# Substitutions in a minibinder against a bacterial CheW-like domain-containing protein

The target was a bacterial CheW-like domain-containing protein.

Target sequence: MAQAAAKKLIFRLGEVGFVLDLACIVEVCEHIVDTVDFRKTDLDSGIVGSLLFRRTLIPVIDPTLRLELSSSTATGDKVVLVLRSSEGNWALLVDQVSGVCSSERFQPCELPPLLKQTVNRCFSQVELLDNEPMIIFEPERYYGPPSIAV

Starting binder: RYVFAVLLPNREVYKIYDKIIKLIENEPKLSKEKKEILIEALNDWVMAMSDDEVDDAYDKLFGTAEEVGIPSGSSSEFGKLVNKIYDNYKNN

Structure prediction before any mutation:
Amino acid sequence: MAQAAAKKLIFRLGEVGFVLDLACIVEVCEHIVDTVDFRKTDLDSGIVGSLLFRRTLIPVIDPTLRLELSSSTATGDKVVLVLRSSEGNWALLVDQVSGVCSSERFQPCELPPLLKQTVNRCFSQVELLDNEPMIIFEPERYYGPPSIAV
Amino acid sequence: RYVFAVLLPNREVYKIYDKIIKLIENEPKLSKEKKEILIEALNDWVMAMSDDEVDDAYDKLFGTAEEVGIPSGSSSEFGKLVNKIYDNYKNN
Repeated sequence: MAQAAAKKLIFRLGEVGFVLDLACIVEVCEHIVDTVDFRKTDLDSGIVGSLLFRRTLIPVIDPTLRLELSSSTATGDKVVLVLRSSEGNWALLVDQVSGVCSSERFQPCELPPLLKQTVNRCFSQVELLDNEPMIIFEPERYYGPPSIAV
Repeated sequence: RYVFAVLLPNREVYKIYDKIIKLIENEPKLSKEKKEILIEALNDWVMAMSDDEVDDAYDKLFGTAEEVGIPSGSSSEFGKLVNKIYDNYKNN
């Protein structure tokens, strides 16, 4: 039975939880980082390398660079999420994948007044999963020219 | 970390908050216990859920900063950074 509620994949960058629509994911690849070619980078876009995926070379992006986050996870231990976009597939490098859950398990997160003016360039909002705040990751806002920041 | 997850989407506040945390953690005159007390007061302020609680926690934050002994006047680095967040909030 096709379930109407969207499913979400939960991933971590450090201890911070992120959520993205499972429909955006082509594949979750563990133990594939050693096949990434790290010799071509574009640090302004967050591209740290390239990956041969199903005979197509796709960019590998490390979101911790744009987010200015630290990660203690060794690069070889990270997980690669292959994501689809209108301009082709690309790969997101994350610290771990925590699982998949129904979008119905998320609750609104009331933001403190000091933070109500979230002008989102990469993220749309925060929601609660079992009382843990999770950042909603919107891949279209992250991959591509930074012009969406206007 | 709950506070980081809520702050991260607000890039302006997150960057200032991060600077305040580093300022506190790098202060050699503060014991680990005093650093934790001040960071908790900071977190109470940024996570306050009403305008009245924001204002009350702001006053408590500066009272705590004075008590633990970090320079906290309006011209201090701590005061300037906290007031960047507070002034942005008040101008909305």

All structures and binding outcomes here were predicted by computer rather than measured.

## V6Y + L7V

V6Y + L7V came out far ahead of the starting design in the prediction. In the binder's first helix, Tyr6 kept target Pro133 and traded Pro112 for Cys109, while Val7 still met target Leu115. The ring's longer reach may have helped, but neither substitution was tested alone. This variant became the current lead.

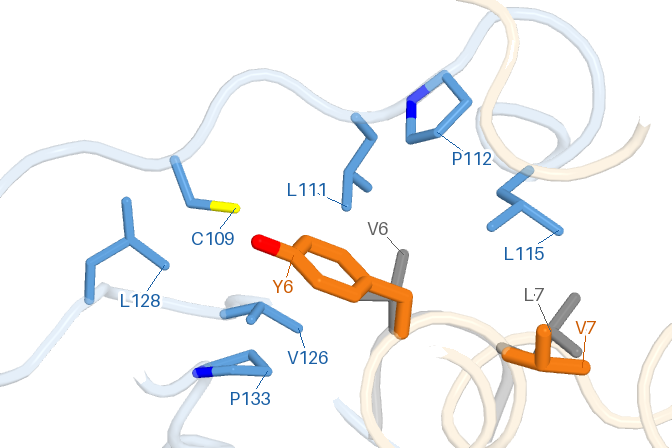
V6Y + L7V near target Cys109, Leu115 and Pro133, with old side chains gray, new ones orange and target residues blue. The close-ups each come from a single predicted structure, whose polar contacts are dashed; a bond that most other predictions lack is treated as absent in the text.

## E12F + W45F + N88D

E12F + W45F + N88D was predicted to be advantageous, and all three were carried forward. Binder Phe45, in helix 3, touched target Leu114 as tryptophan had, while binder Phe12 and Asp88 made no lasting contact. Binder Ile85 gained target Leu114 and binder Asn92 regained target Gln117, but the contacts offered no clear explanation.

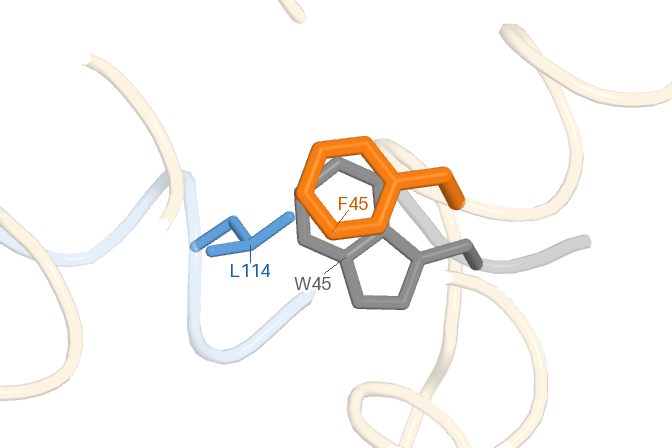
W45F beside target Leu114.

## F4K + F45W

F4K + F45W came out ahead in the prediction and became the current lead. Binder Lys4 rested against target Val16, presumably through its hydrocarbon stem, where phenylalanine had only grazed it. The restored binder Trp45 kept target Leu114. Either substitution could have supplied the gain.

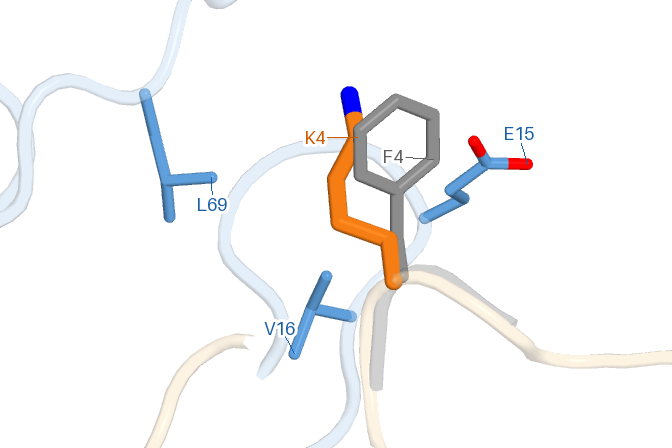
F4K near target Glu15, Val16 and Leu69.

## L8W + M49W

The prediction put L8W + M49W far behind the current lead. Binder Trp8 retained leucine's partners, target Phe18, Leu69 and Ile135, and hydrogen-bonded to the target Leu67 backbone. Binder Trp49 added target Leu111. Extra contacts did not pay, perhaps because the bulky rings fitted poorly.

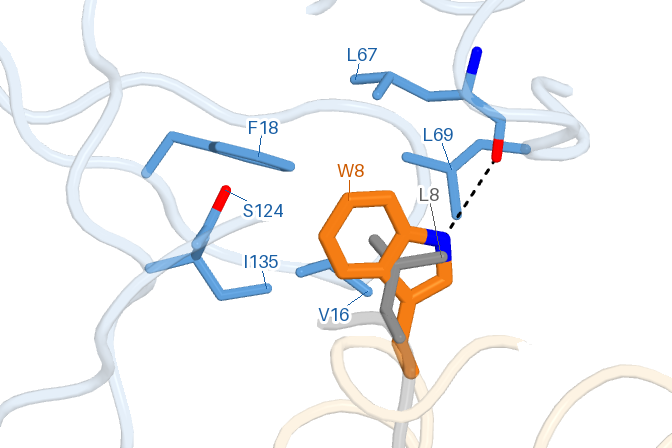
L8W among target Phe18, Leu67, Leu69 and Ile135.

## V13I + M47Y

V13I + M47Y was predicted to be very damaging. Binder Ile13, in helix 2, still met target Leu115, but binder Tyr47 only brushed target Pro112, where methionine had sat closely. A flexible chain may suit that spot better, although crowding by isoleucine was also possible.

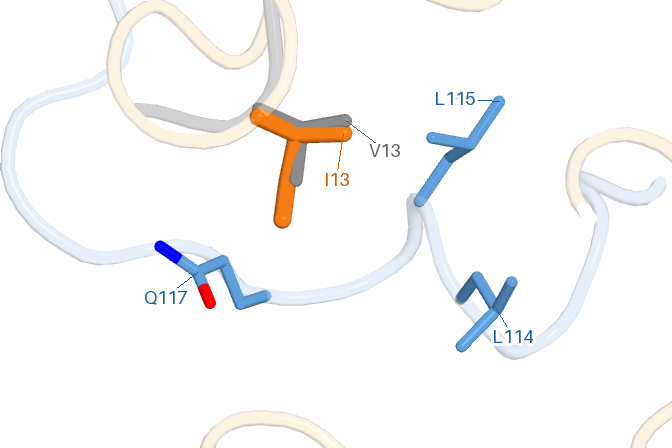
V13I near target Leu114, Leu115 and Gln117.

## N10S + A48R + M49N

N10S + A48R + M49N fell far behind in the prediction. Binder Ser10 kept the hydrogen bond to the target Leu115 backbone and exchanged Thr118 for Arg121. Binder Arg48 stayed peripheral, while Asn49 gave up methionine's contacts with target Glu110 and Pro112. Losing that nonpolar cover plausibly contributed.

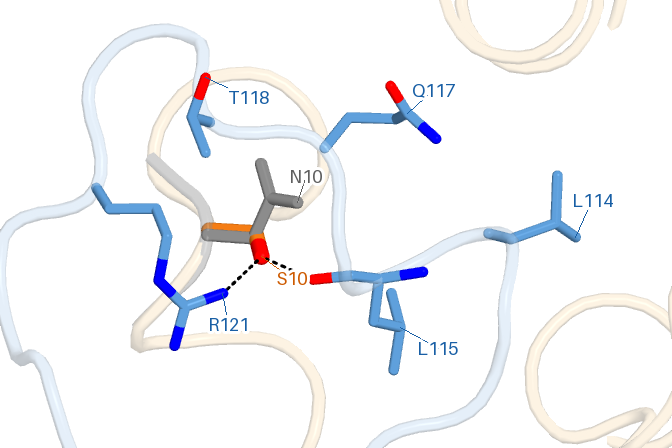
N10S near target Leu115, Thr118 and Arg121.

## Y6I + N10H

Y6I + N10H came out behind in the prediction. Binder Ile6 left target Cys109 for Leu111, Pro112 and Leu115, while keeping Pro133. Binder His10 preserved the backbone hydrogen bond but lost target Thr118. The new hydrophobic contacts apparently did not compensate.

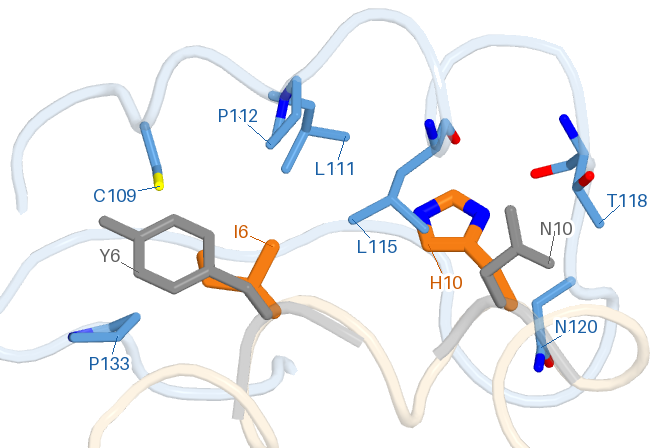
Y6I + N10H near target Cys109, Leu115, Thr118 and Pro133.

## Y2F + R11K + Y14K

Y2F + R11K + Y14K was predicted to do severe damage. Binder Phe2 kept tyrosine's partners. Binder Lys11 replaced arginine's hydrogen bond to the target Leu67 backbone with a salt bridge to Glu68, and binder Lys14 still bonded to that glutamate's backbone but no longer lay against it. Positive charge alone seemed insufficient here.

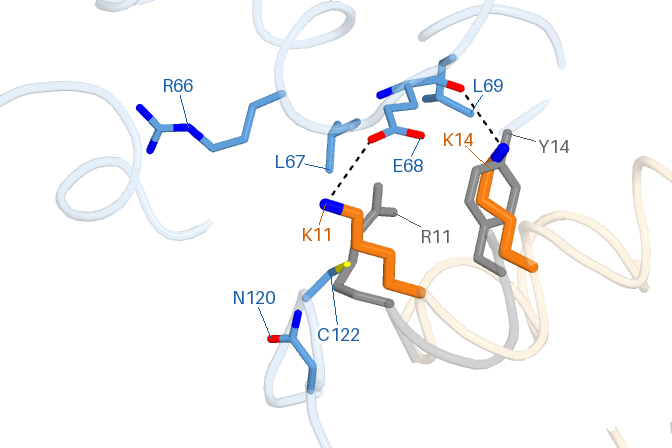
R11K + Y14K beside target Leu67 and Glu68.

## Y14E + M49E + D51S

Y14E + M49E + D51S trailed the current lead in the prediction. Binder Glu14 lost target Glu68, possibly through charge repulsion, and binder Arg11 let go of target Leu67. Binder Glu49 likewise lost target Glu110 and Pro112, while binder position 51 remained marginal.

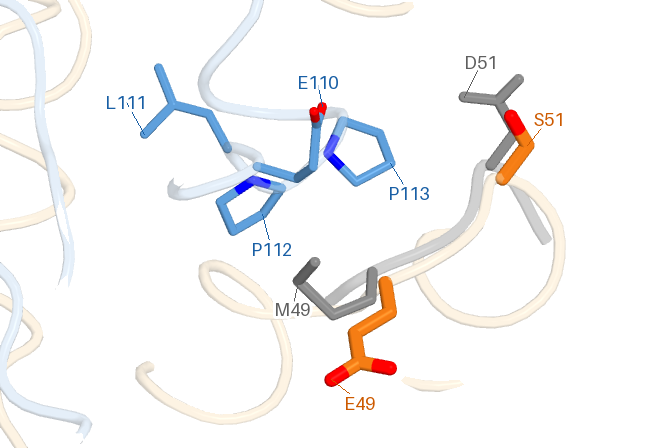
M49E + D51S near target Glu110, Pro112 and Pro113.

## R11Y + Y14H

With R11Y + Y14H, the design dropped far behind in the prediction. Binder Tyr11 met target Arg121 instead of Leu67, and binder His14 lost target Glu68. The backbone hydrogen bonds from both positions vanished, probably loosening this edge of the interface.

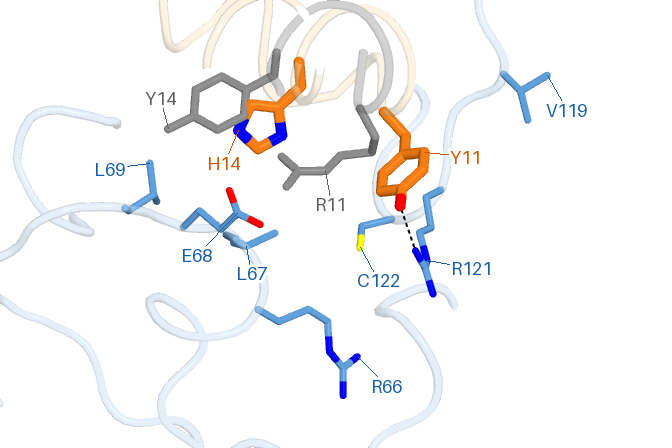
R11Y + Y14H near target Leu67, Glu68 and Arg121.

## L8K + M49S

L8K + M49S was predicted to be highly damaging. The binder adopted a different pose, with its Lys8 and Ser49 merely skimming target Thr41 and Arg39, respectively. Removing two hydrophobic anchors, and offering a charge to the patch around target Phe18, likely made the original site unfavorable.

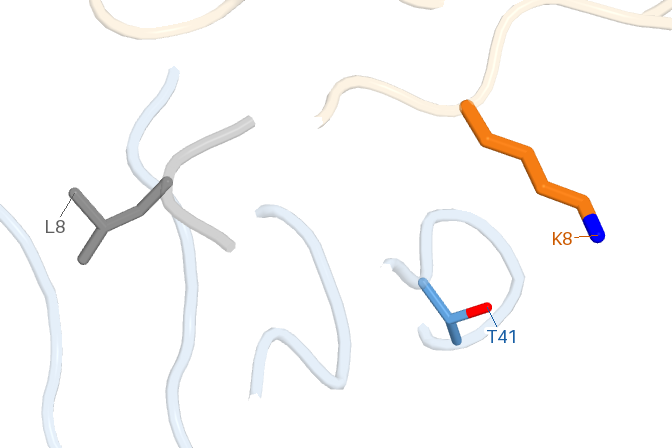
L8K near target Thr41, with the old binder overlaid on the new pose.

## N10S + K15E + V46L

The prediction placed N10S + K15E + V46L behind the current lead. Reversing the charge at binder position 15 removed the salt bridge to target Glu68, a plausible cost. Binder Ser10 also disengaged, and binder Arg11 lost target Leu67. Binder Leu46 stayed on the fringe, like valine.

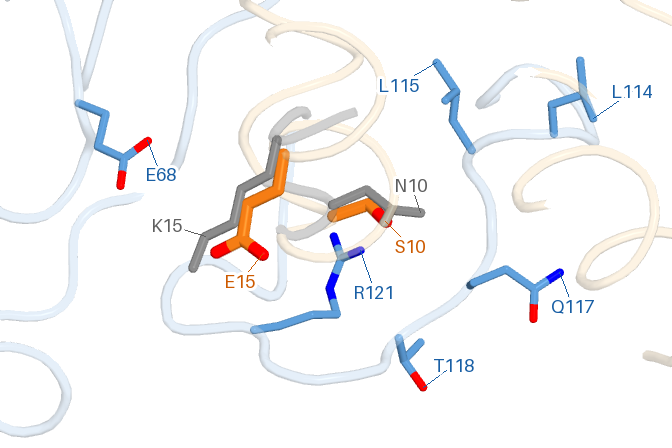
N10S + K15E with target Glu68, Leu115 and Thr118.

## R11D + Y14V + N92L

R11D + Y14V + N92L came out far behind in the prediction. Binder Asp11 moved from target Leu67 to Thr118, while binder Val14 and Leu92 lost target Glu68 and Gln117, respectively. The pose shifted and binder Tyr2 and Lys4 lost their contacts too, suggesting that the disruption spread.

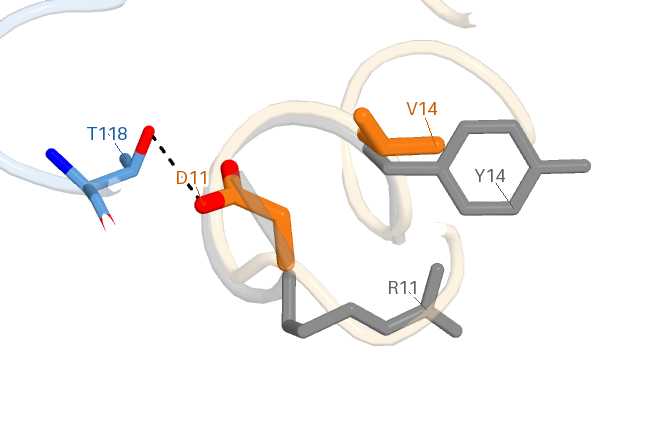
R11D + Y14V with target Thr118, the old binder overlaid on the new pose.

## K15R + K32E

K15R + K32E was predicted to be tolerated, finishing about level, so the current lead stayed. Binder Arg15 maintained the salt bridge to target Glu68, suggesting that either positive side chain could serve. Binder position 32 lay off the interface before and after.

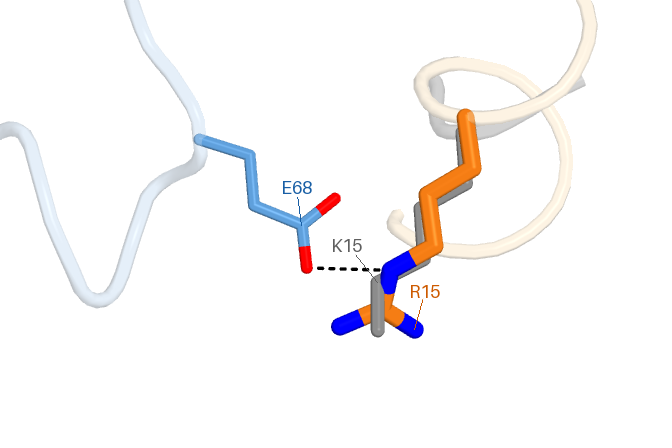
K15R beside target Glu68.

## K15R + I85W

K15R + I85W was predicted to be very damaging. Binder Trp85, in helix 5, pressed against target Leu114 and bonded to its backbone, where isoleucine had hardly reached. However, binder Lys4, Val7 and Arg11 all lost interactions. Since K15R had been tolerated alongside K32E, tryptophan was the likelier cause, perhaps acting as a wedge.

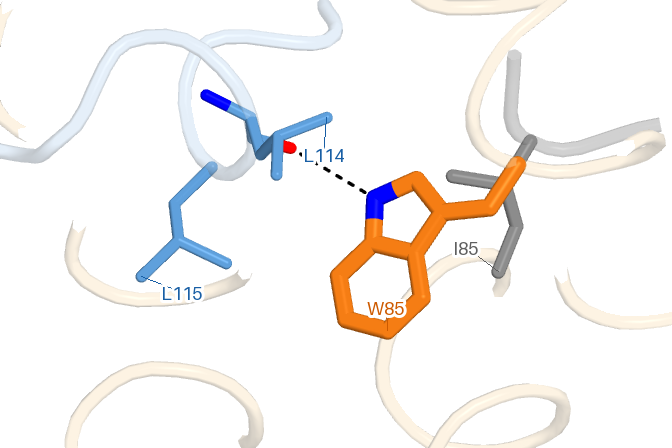
I85W beside target Leu114 and Leu115.

## A5Q + Y6W

A5Q + Y6W finished behind in the prediction. Binder Gln5 added hydrogen bonds to target Glu132 and the Pro133 backbone, and binder Trp6 spread onto target Leu111, Pro112, Val126 and Leu128. Binder Tyr14 no longer lay against target Glu68, but otherwise the contacts did not explain the decline.

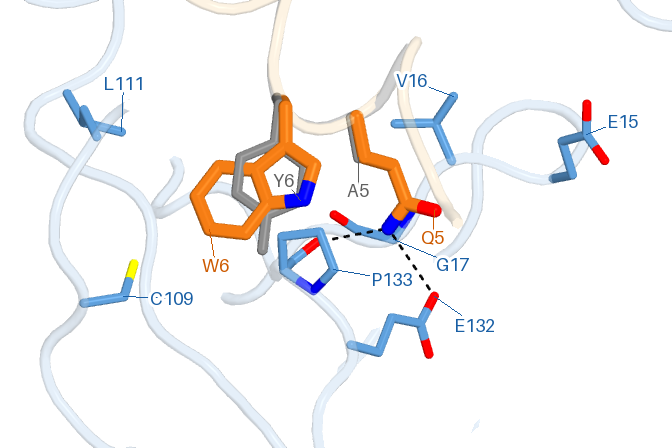
A5Q + Y6W near target Val16, Cys109, Glu132 and Pro133.

## Y2H + R11D

The prediction left Y2H + R11D far behind. Binder His2 lost tyrosine's contacts with target Glu132 and Pro133, and binder Asp11 again abandoned target Leu67 for Thr118. Aspartate's short, acidic side chain cannot donate arginine's hydrogen bond, which may account for part of the loss.

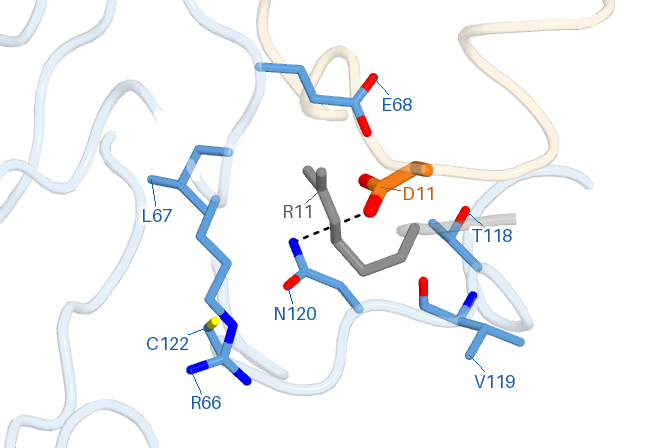
R11D near target Leu67, Glu68 and Thr118.

## L8K + P9V + D88N

L8K + P9V + D88N was predicted to be severely damaging. Binder Lys8 left the hydrophobic patch for a salt bridge with target Glu15. Binder Val9 added target Leu111 and Pro133, binder Asn88 remained peripheral, and binder Tyr2 and Lys4 lost their contacts. Vacating leucine's site probably outweighed the additions.

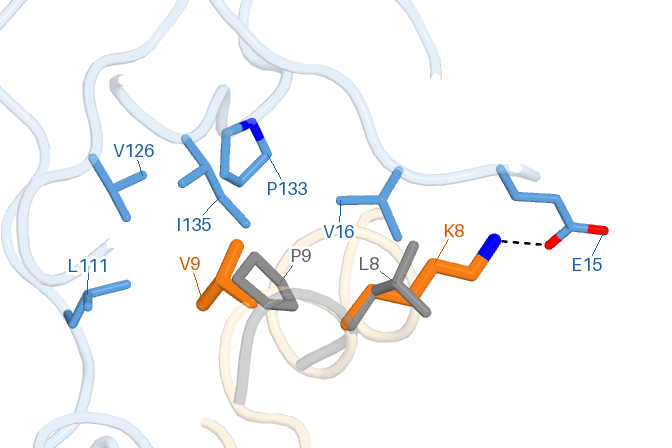
L8K + P9V near target Glu15, Val126 and Ile135, with the old binder overlaid on the new pose.

## The overall best design

The F4K + F45W variant remained the best, far ahead of the start in the prediction. With Trp45 restored, it differed from the starting binder by F4K + V6Y + L7V + E12F + N88D.

Final binder: RYVKAYVLPNRFVYKIYDKIIKLIENEPKLSKEKKEILIEALNDWVMAMSDDEVDDAYDKLFGTAEEVGIPSGSSSEFGKLVNKIYDDYKNN

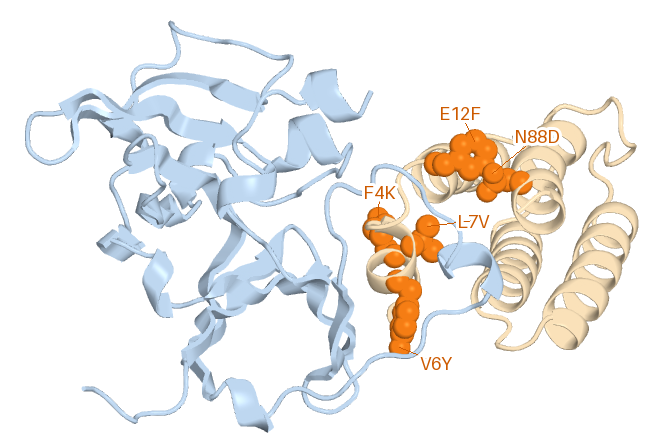
The final complex, with the target pale blue, the binder pale orange and side chains that differ from the start as orange spheres.

## What this target wants from a binder

The predictions favored a hydrophobic center of well-matched side chains. Binder Leu8 covered target Phe18, Leu69 and Ile135, while binder Tyr2 and Tyr6 both met target Pro133. The target stretch from Pro112 to Leu115 took nonpolar contacts from binder Val7, Val13, Trp45, Met47, Met49, Val54 and Tyr89.

Around that center, they favored hydrogen bonds to the target backbone: binder Asn10 to Leu115, binder Arg11 to Leu67 and binder Tyr14 to Glu68. Lysine or arginine at binder position 15 complemented the charge of target Glu68.

Variants fared worse with lysine at binder position 8, polar residues at 49, acids at 11, 14 or 15, or any tested replacement of Arg11. Those with tryptophan at 6, 8, 49 or 85 also fell behind despite added contacts. Because substitutions always came in groups, these preferences for individual positions remain inferences.